Editing an antibody against the ribosomal silencing factor RsfS

The antibody Fv studied here covers a patch of strands, helices and loops on RsfS, a ribosomal silencing factor from a Paracoccaceae bacterium. This surface mixes aromatic and aliphatic side chains with charged ones. All structures and binding effects described here are computed, and confirming them would take experiments.

Target sequence: MQEKSQKTLSTIRDCLEDNKAFDIIEIDLKGKTEEADFMLIATGSSKTQISAISQKVMIKLKKEKVLSKIEGIDNCDWVLIDAGDVILNLFKKEVRNFYDLEKFWGSSF

Starting antibody: VH: QVQLVQSGAEVKKPGSSVKVSCKAFGGSFIALAISWVRQAPGQGLEWMGRIIPALITINYAQKFQGRVTLIADKSTNTAYMELSSLRSEDTAVYYCAGGDAFDYFNGEAIWGQGTMVTVSS VL: DIQMTQSPSSLSASVGDRVTITCRASQGISIYLAWYQQKPEKAPKSLIYAASSLASGVPSRFSGSGSGTDFTLTISSLQPEDFATYYCQQYYSYTSTFGGGTKVEIK

Predicted structure:
């Protein structure tokens, strides 16, 4: 049932928007991989903003009892938050451009 | 420091498939960008593709598009490379190599020991 | 794909010699170039990354230079254990490529 993953998606998306992350892209992964239902990709303006957003997302996921893991927080050029069915990738602009995710995921951008 | 251990040598018939494994030890699997590189006897290194588990992205060299499938299994910390429609020209040592996905500047790689795949009739 | 032209394809040198190997990219790759050493029947080993950064545990006689399209690996004083094949690799593009390799033989 997709209701749980939709709620987690909304929680993370709202947190990104409230905290002024930009170029927010939502990718529906159902039917494309079994690793997750959705991926959120967003850009932060600085390492400090990325760190702050990441911490706020983790707090909200904990409050909703969603088990999650975080990677990349030490450098904050790119932070991954793995919330199970929803994955957040939060980048500095330069790092996001390097990985060119729009080319890989195509129509979802 | 992460270490990569590959599956053993394989002998295959033309037209079949092979699946080579690459298991990560002593580090964070999700933090890796895992490349696959092959080397035919007496030949140079040939890049086949890369999987980045954190981004759930895969990039293939044009030569291998359609024949190679890269897989990452976070539950077992294992990456796989599957090559289909094997031909004698696919006889090679197949390597996995892991770099730090979260440091795009640092291209230092840790290599697996290699897996010999022999394709013969 | 970005083509990497490596030269020479082979060379012979004496212990103590200065050895220079070059690698040229078909388009600009900034500093996103790595050098590897491979001994017979062994996996490649990282020597240099980011054009000039020495990989962990690599002796200081190895150095790299260059940016853009032209890159150089230098061995300042060749040692017997440096007999190997050397490869450059660009990792600027999301599809990476290797140079053709340089076999270094000790006279």

Residues are numbered sequentially along each chain, with no antibody numbering scheme. At the start, heavy-chain residues 52 and 54 to 57 lie against target residues including Trp78, Asn89, Tyr99 and Trp105, while heavy-chain Ala101, Phe102 and Tyr104 cover an area around target Glu71, Trp78 and Phe98. Each design is made from, and compared with, the best so far, called the current lead.

Q: What does heavy-chain p.Ala54Phe + light-chain p.Tyr92His do to binding?

A: It is expected to hurt badly. Heavy-chain Ala54 rests against target Trp78 and hydrogen-bonds through its backbone to Asn89, whereas light-chain Tyr92 only grazes target Phe98. The edited antibody cannot be placed reliably. A phenyl ring may not fit at position 54, though either edit could be responsible.

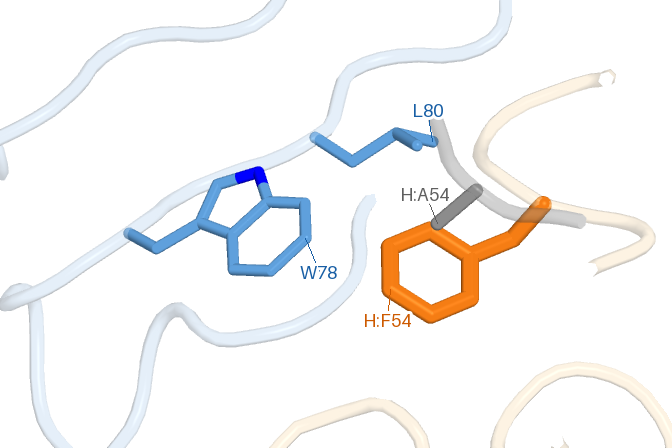
Heavy-chain p.Ala54Phe is shown with the old side chain gray, the new one orange, and target Trp78 and Leu80 blue. Throughout, dashed lines are the polar contacts of just the one model drawn; a bond that most other predictions lack is treated as absent in the text.

Q: How does heavy-chain p.Ala101Tyr fare?

A: This edit is expected to reduce affinity. The alanine contacts target Trp78, and its backbone hydrogen-bonds to Tyr99. With tyrosine, no dependable binding arrangement emerges, suggesting that this close approach leaves little room for a ring.

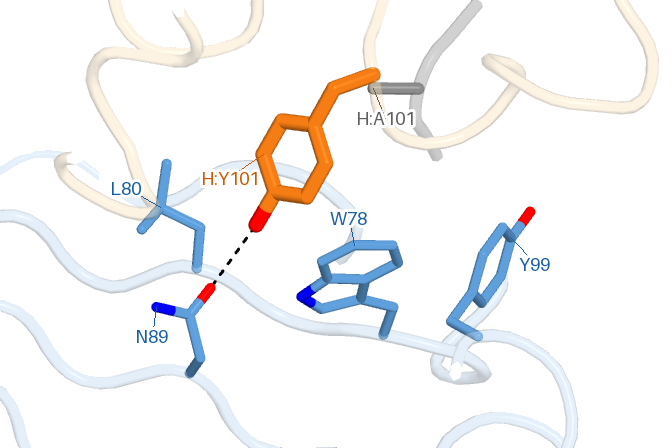
Heavy-chain p.Ala101Tyr is shown with target Trp78, Leu80, Asn89 and Tyr99.

Q: What follows from heavy-chain p.Ala54Ser + p.Tyr104Lys + light-chain p.Tyr91Asn + p.Tyr94Thr?

A: Reduced affinity is expected. In the current lead, heavy-chain Tyr104 lies against target Val95, Phe98 and Tyr99, and light-chain Tyr94 hydrogen-bonds to target Lys103. The new contacts are uncertain. Removing three aromatic rings plausibly costs hydrophobic cover, but the edits cannot be judged separately.

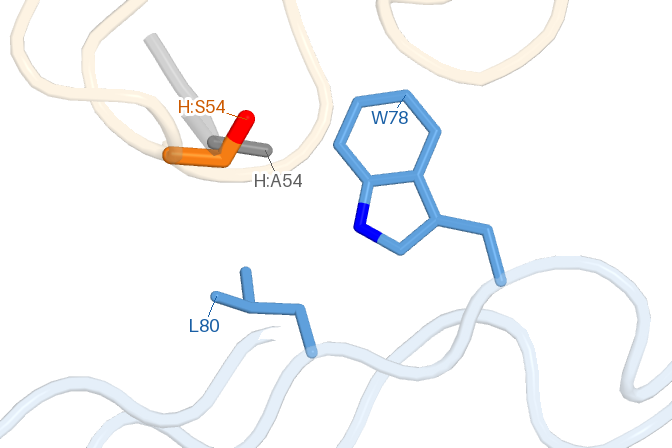
Heavy-chain p.Ala54Ser appears beside target Trp78 and Leu80.

Q: What about heavy-chain p.Ser28Asn + p.Leu55Tyr + p.Thr57Phe + p.Ala101Leu?

A: The combination is expected to hurt. Heavy-chain Leu55 nestles among target Trp78, Asn89, Phe91, Tyr99 and Leu101, while heavy-chain Thr57 meets target Phe104 and Trp105. Every edit enlarges a contacting side chain, so crowding is possible, although there is no trustworthy complex to inspect.

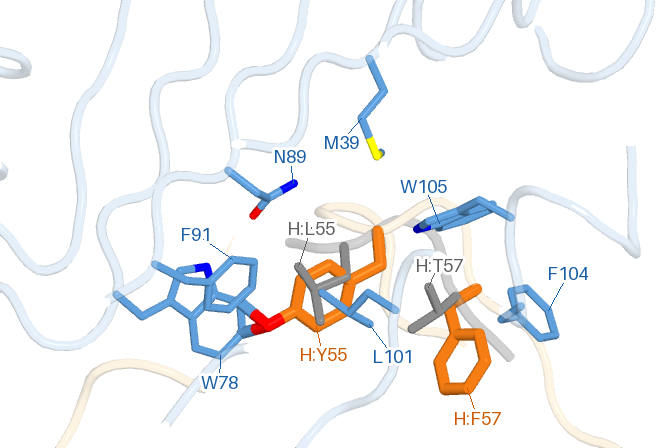
Heavy-chain p.Leu55Tyr + p.Thr57Phe is shown with target residues including Trp78, Phe91, Phe104 and Trp105.

Q: How does heavy-chain p.Ile30Thr + p.Ala101Tyr compare with the current lead?

A: It is expected to reduce affinity sharply, and the starting antibody remains the current lead. Heavy-chain Ile30 originally touches target Glu71, but the new placement is unresolved. Tyrosine at 101 is already unfavorable alone, and a smaller, more polar residue at 30 may add to the cost.

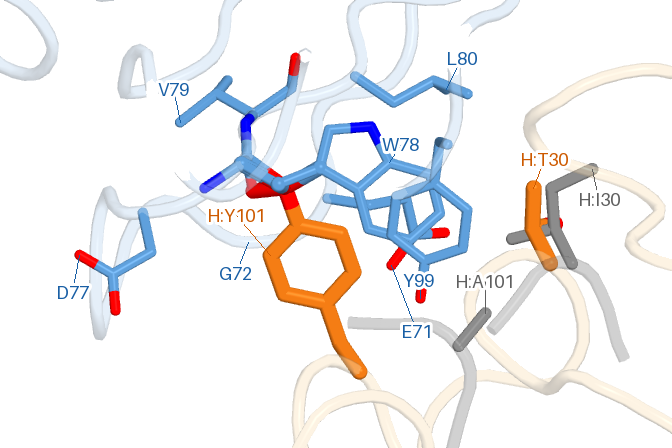
Heavy-chain p.Ile30Thr + p.Ala101Tyr appears with target residues including Glu71, Trp78, Leu80 and Tyr99.

Q: What is the effect of heavy-chain p.Ile58Thr?

A: It is expected to help, and this design becomes the current lead. Both side chains merely brush target Phe104. Elsewhere, heavy-chain Asp73 now approaches target Glu35, a normally unfavorable meeting of like charges. The contacts do not explain the gain.

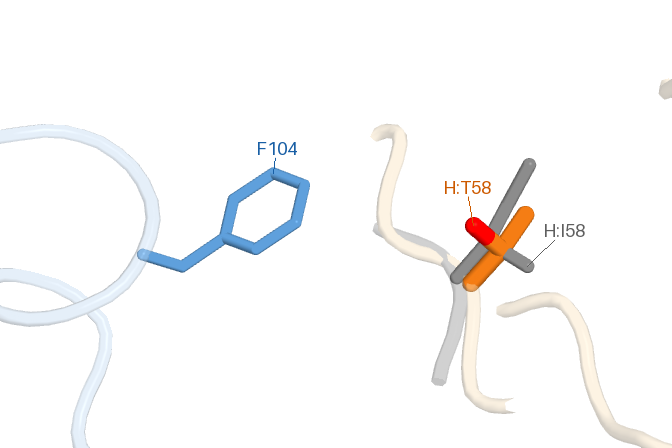
Heavy-chain p.Ile58Thr is shown beside target Phe104.

Q: What comes of heavy-chain p.Ile30Val + p.Phe102Ile + p.Tyr104Phe + light-chain p.Tyr94Ile?

A: Affinity is expected to stay about the same, so the edits are not kept. Heavy-chain Val30 retains target Leu80 but loses Glu71, heavy-chain Ile102 gives up target Gly72 and Leu80, and heavy-chain Phe104 only skims target Tyr99. Meanwhile, light-chain Ile94 reaches target Phe104 and heavy-chain Ala31 meets target Glu71. Gains and losses may cancel.

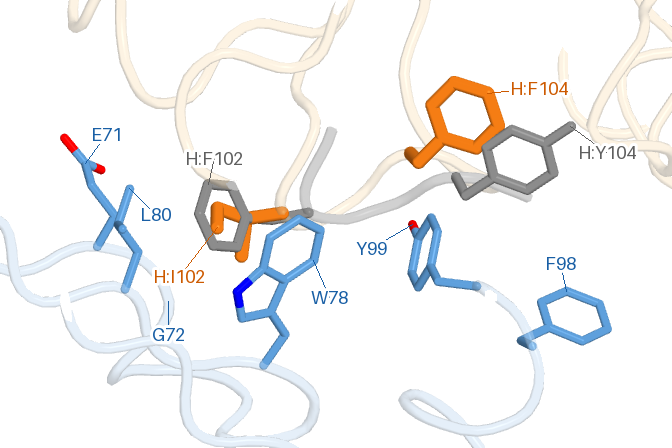
Heavy-chain p.Phe102Ile + p.Tyr104Phe appears with target residues including Glu71, Trp78, Phe98 and Tyr99.

Q: What does light-chain p.Tyr94Asp do?

A: It is expected to enhance affinity and is carried forward. In the current lead, the tyrosine no longer has a lasting target contact. Aspartate forms a salt bridge with target Lys103, which probably outweighs the lost contact between heavy-chain Thr57 and target Trp105.

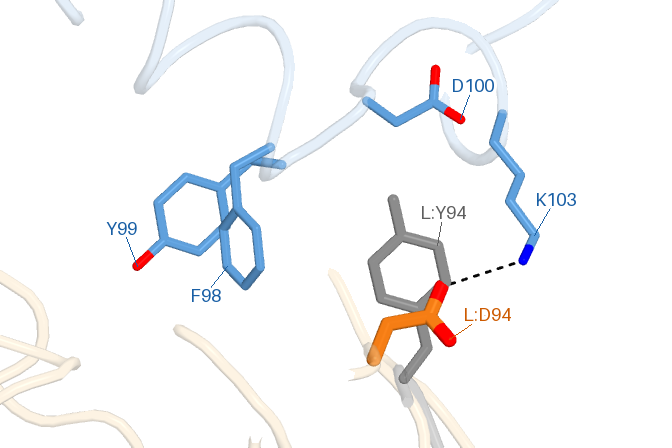
Light-chain p.Tyr94Asp is shown with target Phe98, Tyr99, Asp100 and Lys103.

Q: How does heavy-chain p.Ile56Phe + p.Phe102Leu + p.Tyr104Trp + p.Gly107Arg fare?

A: The set is expected to help, and all four edits enter the current lead. At position 56, phenylalanine keeps target Thr33 and Met39, leaves Trp105, and adds Leu29, Glu35 and Ile87. The heavy-chain Leu55 backbone also gains a hydrogen bond to target Trp105.

The other edits change less: Leu102 loses target Gly72, Trp104 stays against target Phe98, and Arg107 finds no stable partner. The ring at 56 may fill a largely hydrophobic patch better, but this design does not isolate it.

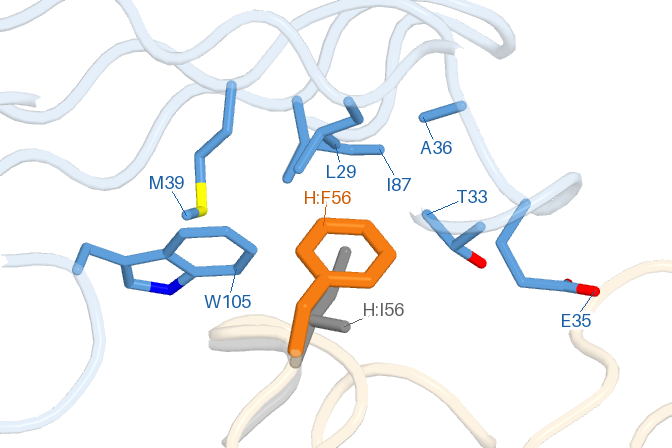
Heavy-chain p.Ile56Phe appears with target residues including Leu29, Thr33, Met39 and Ile87.

Q: What happens with heavy-chain p.Ser28Gly + p.Ala31Ser + p.Leu55Gly?

A: A large reduction in affinity is expected. Heavy-chain Ser28 and Ala31 both contact target Glu71 in the current lead, and the edited antibody has no convincing placement. Glycine at 55 removes the side chain seated among target Trp78, Phe91 and Tyr99, a likely cause, though the other edits may contribute.

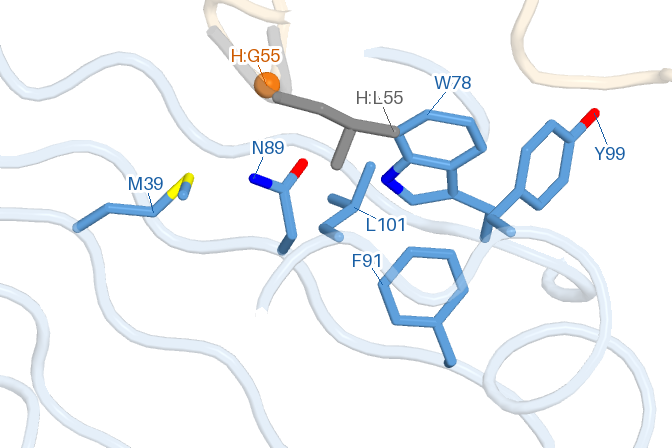
Heavy-chain p.Leu55Gly is shown with target residues including Trp78, Phe91, Tyr99 and Leu101.

Q: What about heavy-chain p.Ile30Val + p.Ala31Leu?

A: This pair is expected to hurt greatly. Ile30 lies against target Leu80, Asp82 and Ile87, whereas valine only grazes Glu71. Leu31 adds target Trp78, but heavy-chain Ala54 trades target Leu80 for Trp78, and heavy-chain Lys74 loses hydrogen bonds to target Glu35 and Gly84. Since Val30 appeared earlier in a neutral combination, the bulkier Leu31 may be displacing its neighbors.

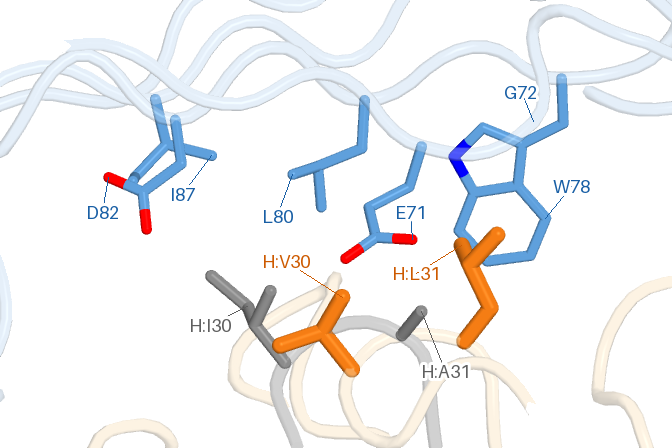
Heavy-chain p.Ile30Val + p.Ala31Leu appears with target residues including Glu71, Trp78, Leu80 and Asp82.

Q: What results from heavy-chain p.Ala33Glu + light-chain p.Asp94Ser?

A: Enhanced affinity is expected, and both edits are kept. Heavy-chain Glu33 makes only glancing contact with target Tyr99, where alanine had no consistent partner, and light-chain Ser94 gives up the salt bridge to target Lys103. Heavy-chain Phe56 adds target Ala36. These changes do not readily explain the improvement.

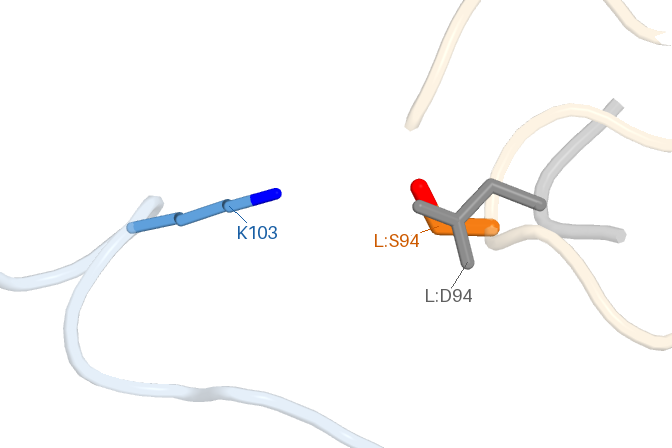
Light-chain p.Asp94Ser is shown beside target Lys103.

Q: How does heavy-chain p.Ser28Phe + p.Thr58Ile + light-chain p.Tyr32Trp compare?

A: It is expected to enhance affinity and becomes the current lead. Heavy-chain Phe28 exchanges serine's hydrogen bond to target Glu71 for broader contact across Lys69, Glu71 and Leu80. Light-chain Trp32 settles against target Phe98, which tyrosine scarcely reached, and heavy-chain Trp104 gains contact with target Glu94 and a hydrogen bond to Asp77.

The restored heavy-chain Ile58 still only brushes target Phe104. Added aromatic cover may outweigh the hydrogen bonds lost by heavy-chain Lys74, but no single edit can be credited.

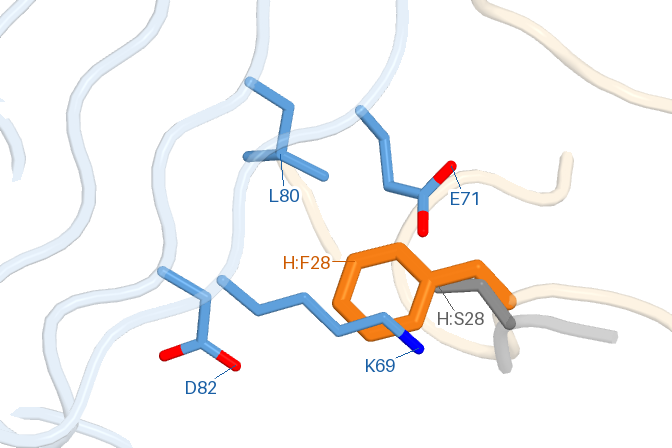
Heavy-chain p.Ser28Phe appears with target Lys69, Glu71, Leu80 and Asp82.

Q: What is the effect of heavy-chain p.Ile52Glu?

A: It is expected to hurt severely. Isoleucine leans on target Tyr99, while glutamate holds no steady contact. Heavy-chain Leu55 also loses its backbone hydrogen bond to target Trp105, and heavy-chain Trp104 leaves target Glu94. A carboxylate is costly to remove from water and probably suits this aromatic surface poorly.

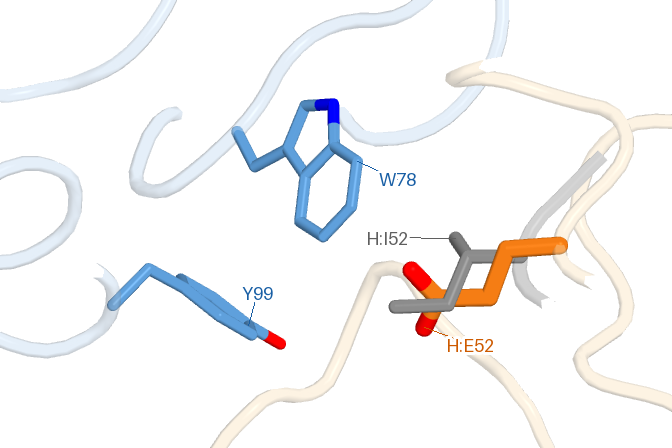
Heavy-chain p.Ile52Glu is shown with target Trp78 and Tyr99.

Q: What does heavy-chain p.Phe56Ile do?

A: The reversal is expected to reduce affinity. Isoleucine keeps target Leu29, Thr33 and Ile87 but loses Ala36 and Met39. Heavy-chain Asp73 moves away from the like charge of target Glu35, apparently without compensating. This single edit supports the idea that phenylalanine fills the patch better.

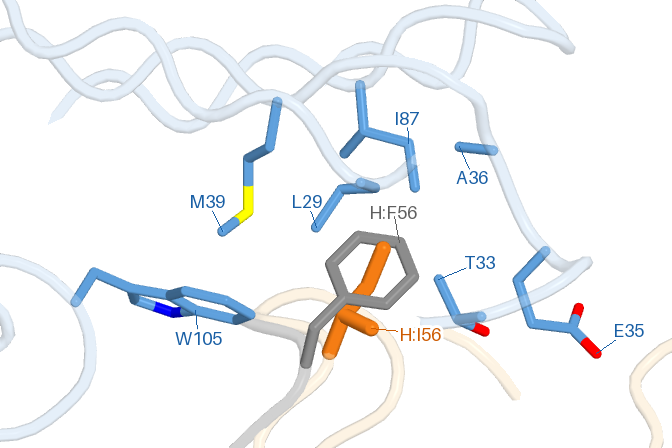
Heavy-chain p.Phe56Ile appears with target residues including Leu29, Ala36, Met39 and Ile87.

Q: What follows from heavy-chain p.Ala101Leu + light-chain p.Tyr91Pro?

A: The pair is expected to reduce affinity steeply. Heavy-chain Leu101 reaches target Tyr99 as well as Trp78, but heavy-chain Ile52 and Leu55 both lose that tyrosine, and Leu55 loses its hydrogen bond to target Trp105. Light-chain position 91 no longer contacts target Phe98. Leucine may crowd its neighbors and proline may reshape its loop, but their effects cannot be separated.

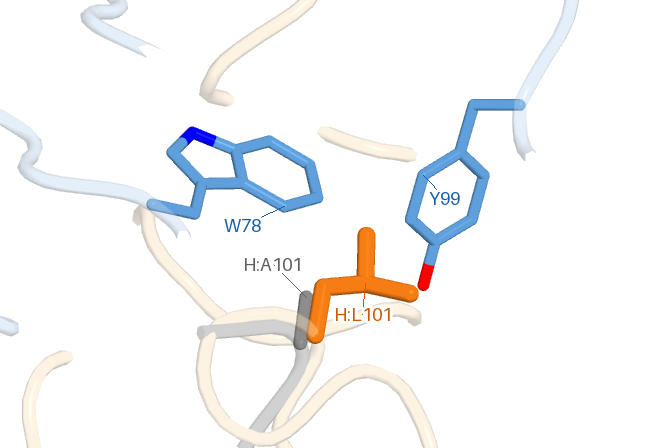
Heavy-chain p.Ala101Leu is shown with target Trp78 and Tyr99.

The best design overall is the one produced by heavy-chain p.Ser28Phe + p.Thr58Ile + light-chain p.Tyr32Trp, and it is expected to bind far better than the starting antibody. Its net edits are heavy-chain p.Ser28Phe + p.Ala33Glu + p.Ile56Phe + p.Phe102Leu + p.Tyr104Trp + p.Gly107Arg + light-chain p.Tyr32Trp + p.Tyr94Ser.

Final antibody: VH: QVQLVQSGAEVKKPGSSVKVSCKAFGGFFIALEISWVRQAPGQGLEWMGRIIPALFTINYAQKFQGRVTLIADKSTNTAYMELSSLRSEDTAVYYCAGGDALDWFNREAIWGQGTMVTVSS VL: DIQMTQSPSSLSASVGDRVTITCRASQGISIWLAWYQQKPEKAPKSLIYAASSLASGVPSRFSGSGSGTDFTLTISSLQPEDFATYYCQQYYSSTSTFGGGTKVEIK

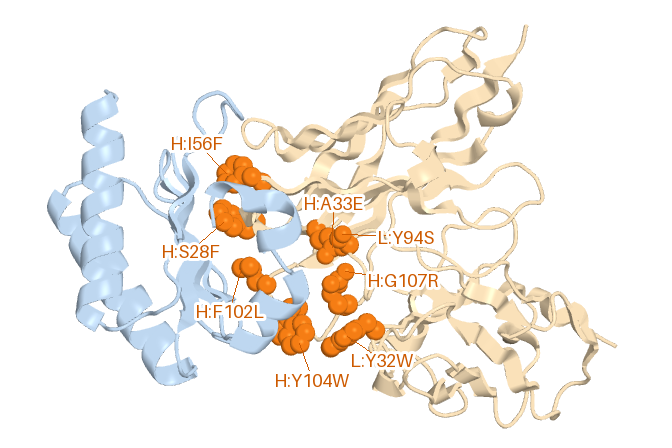
The whole final complex shows the target in pale blue and the antibody in pale orange, with side chains that differ from the start as orange spheres.

For this target, the predictions favor a hydrophobic center built from heavy-chain residues: Ile52 against target Tyr99, Leu55 among target Trp78, Phe91 and Tyr99, and Phe56 over target Leu29, Ala36, Met39 and Ile87. Heavy-chain Ile30 and Leu102 supply aliphatic cover for target Leu80. Around this center, aromatic rings at heavy-chain 28 and 104 and light-chain 32 are favored, although they arrive alongside other edits. Heavy-chain Lys74 keeps a salt bridge with target Asp82, whereas the bridge from light-chain 94 to target Lys103 appears useful but dispensable.

The predictions also favor keeping alanine at heavy-chain 101 and avoiding a negative charge at heavy-chain 52. With less certainty, because the evidence comes from combined edits, they argue against enlarging heavy-chain Ala31 or Ala54 and against replacing heavy-chain Leu55 or light-chain Tyr91.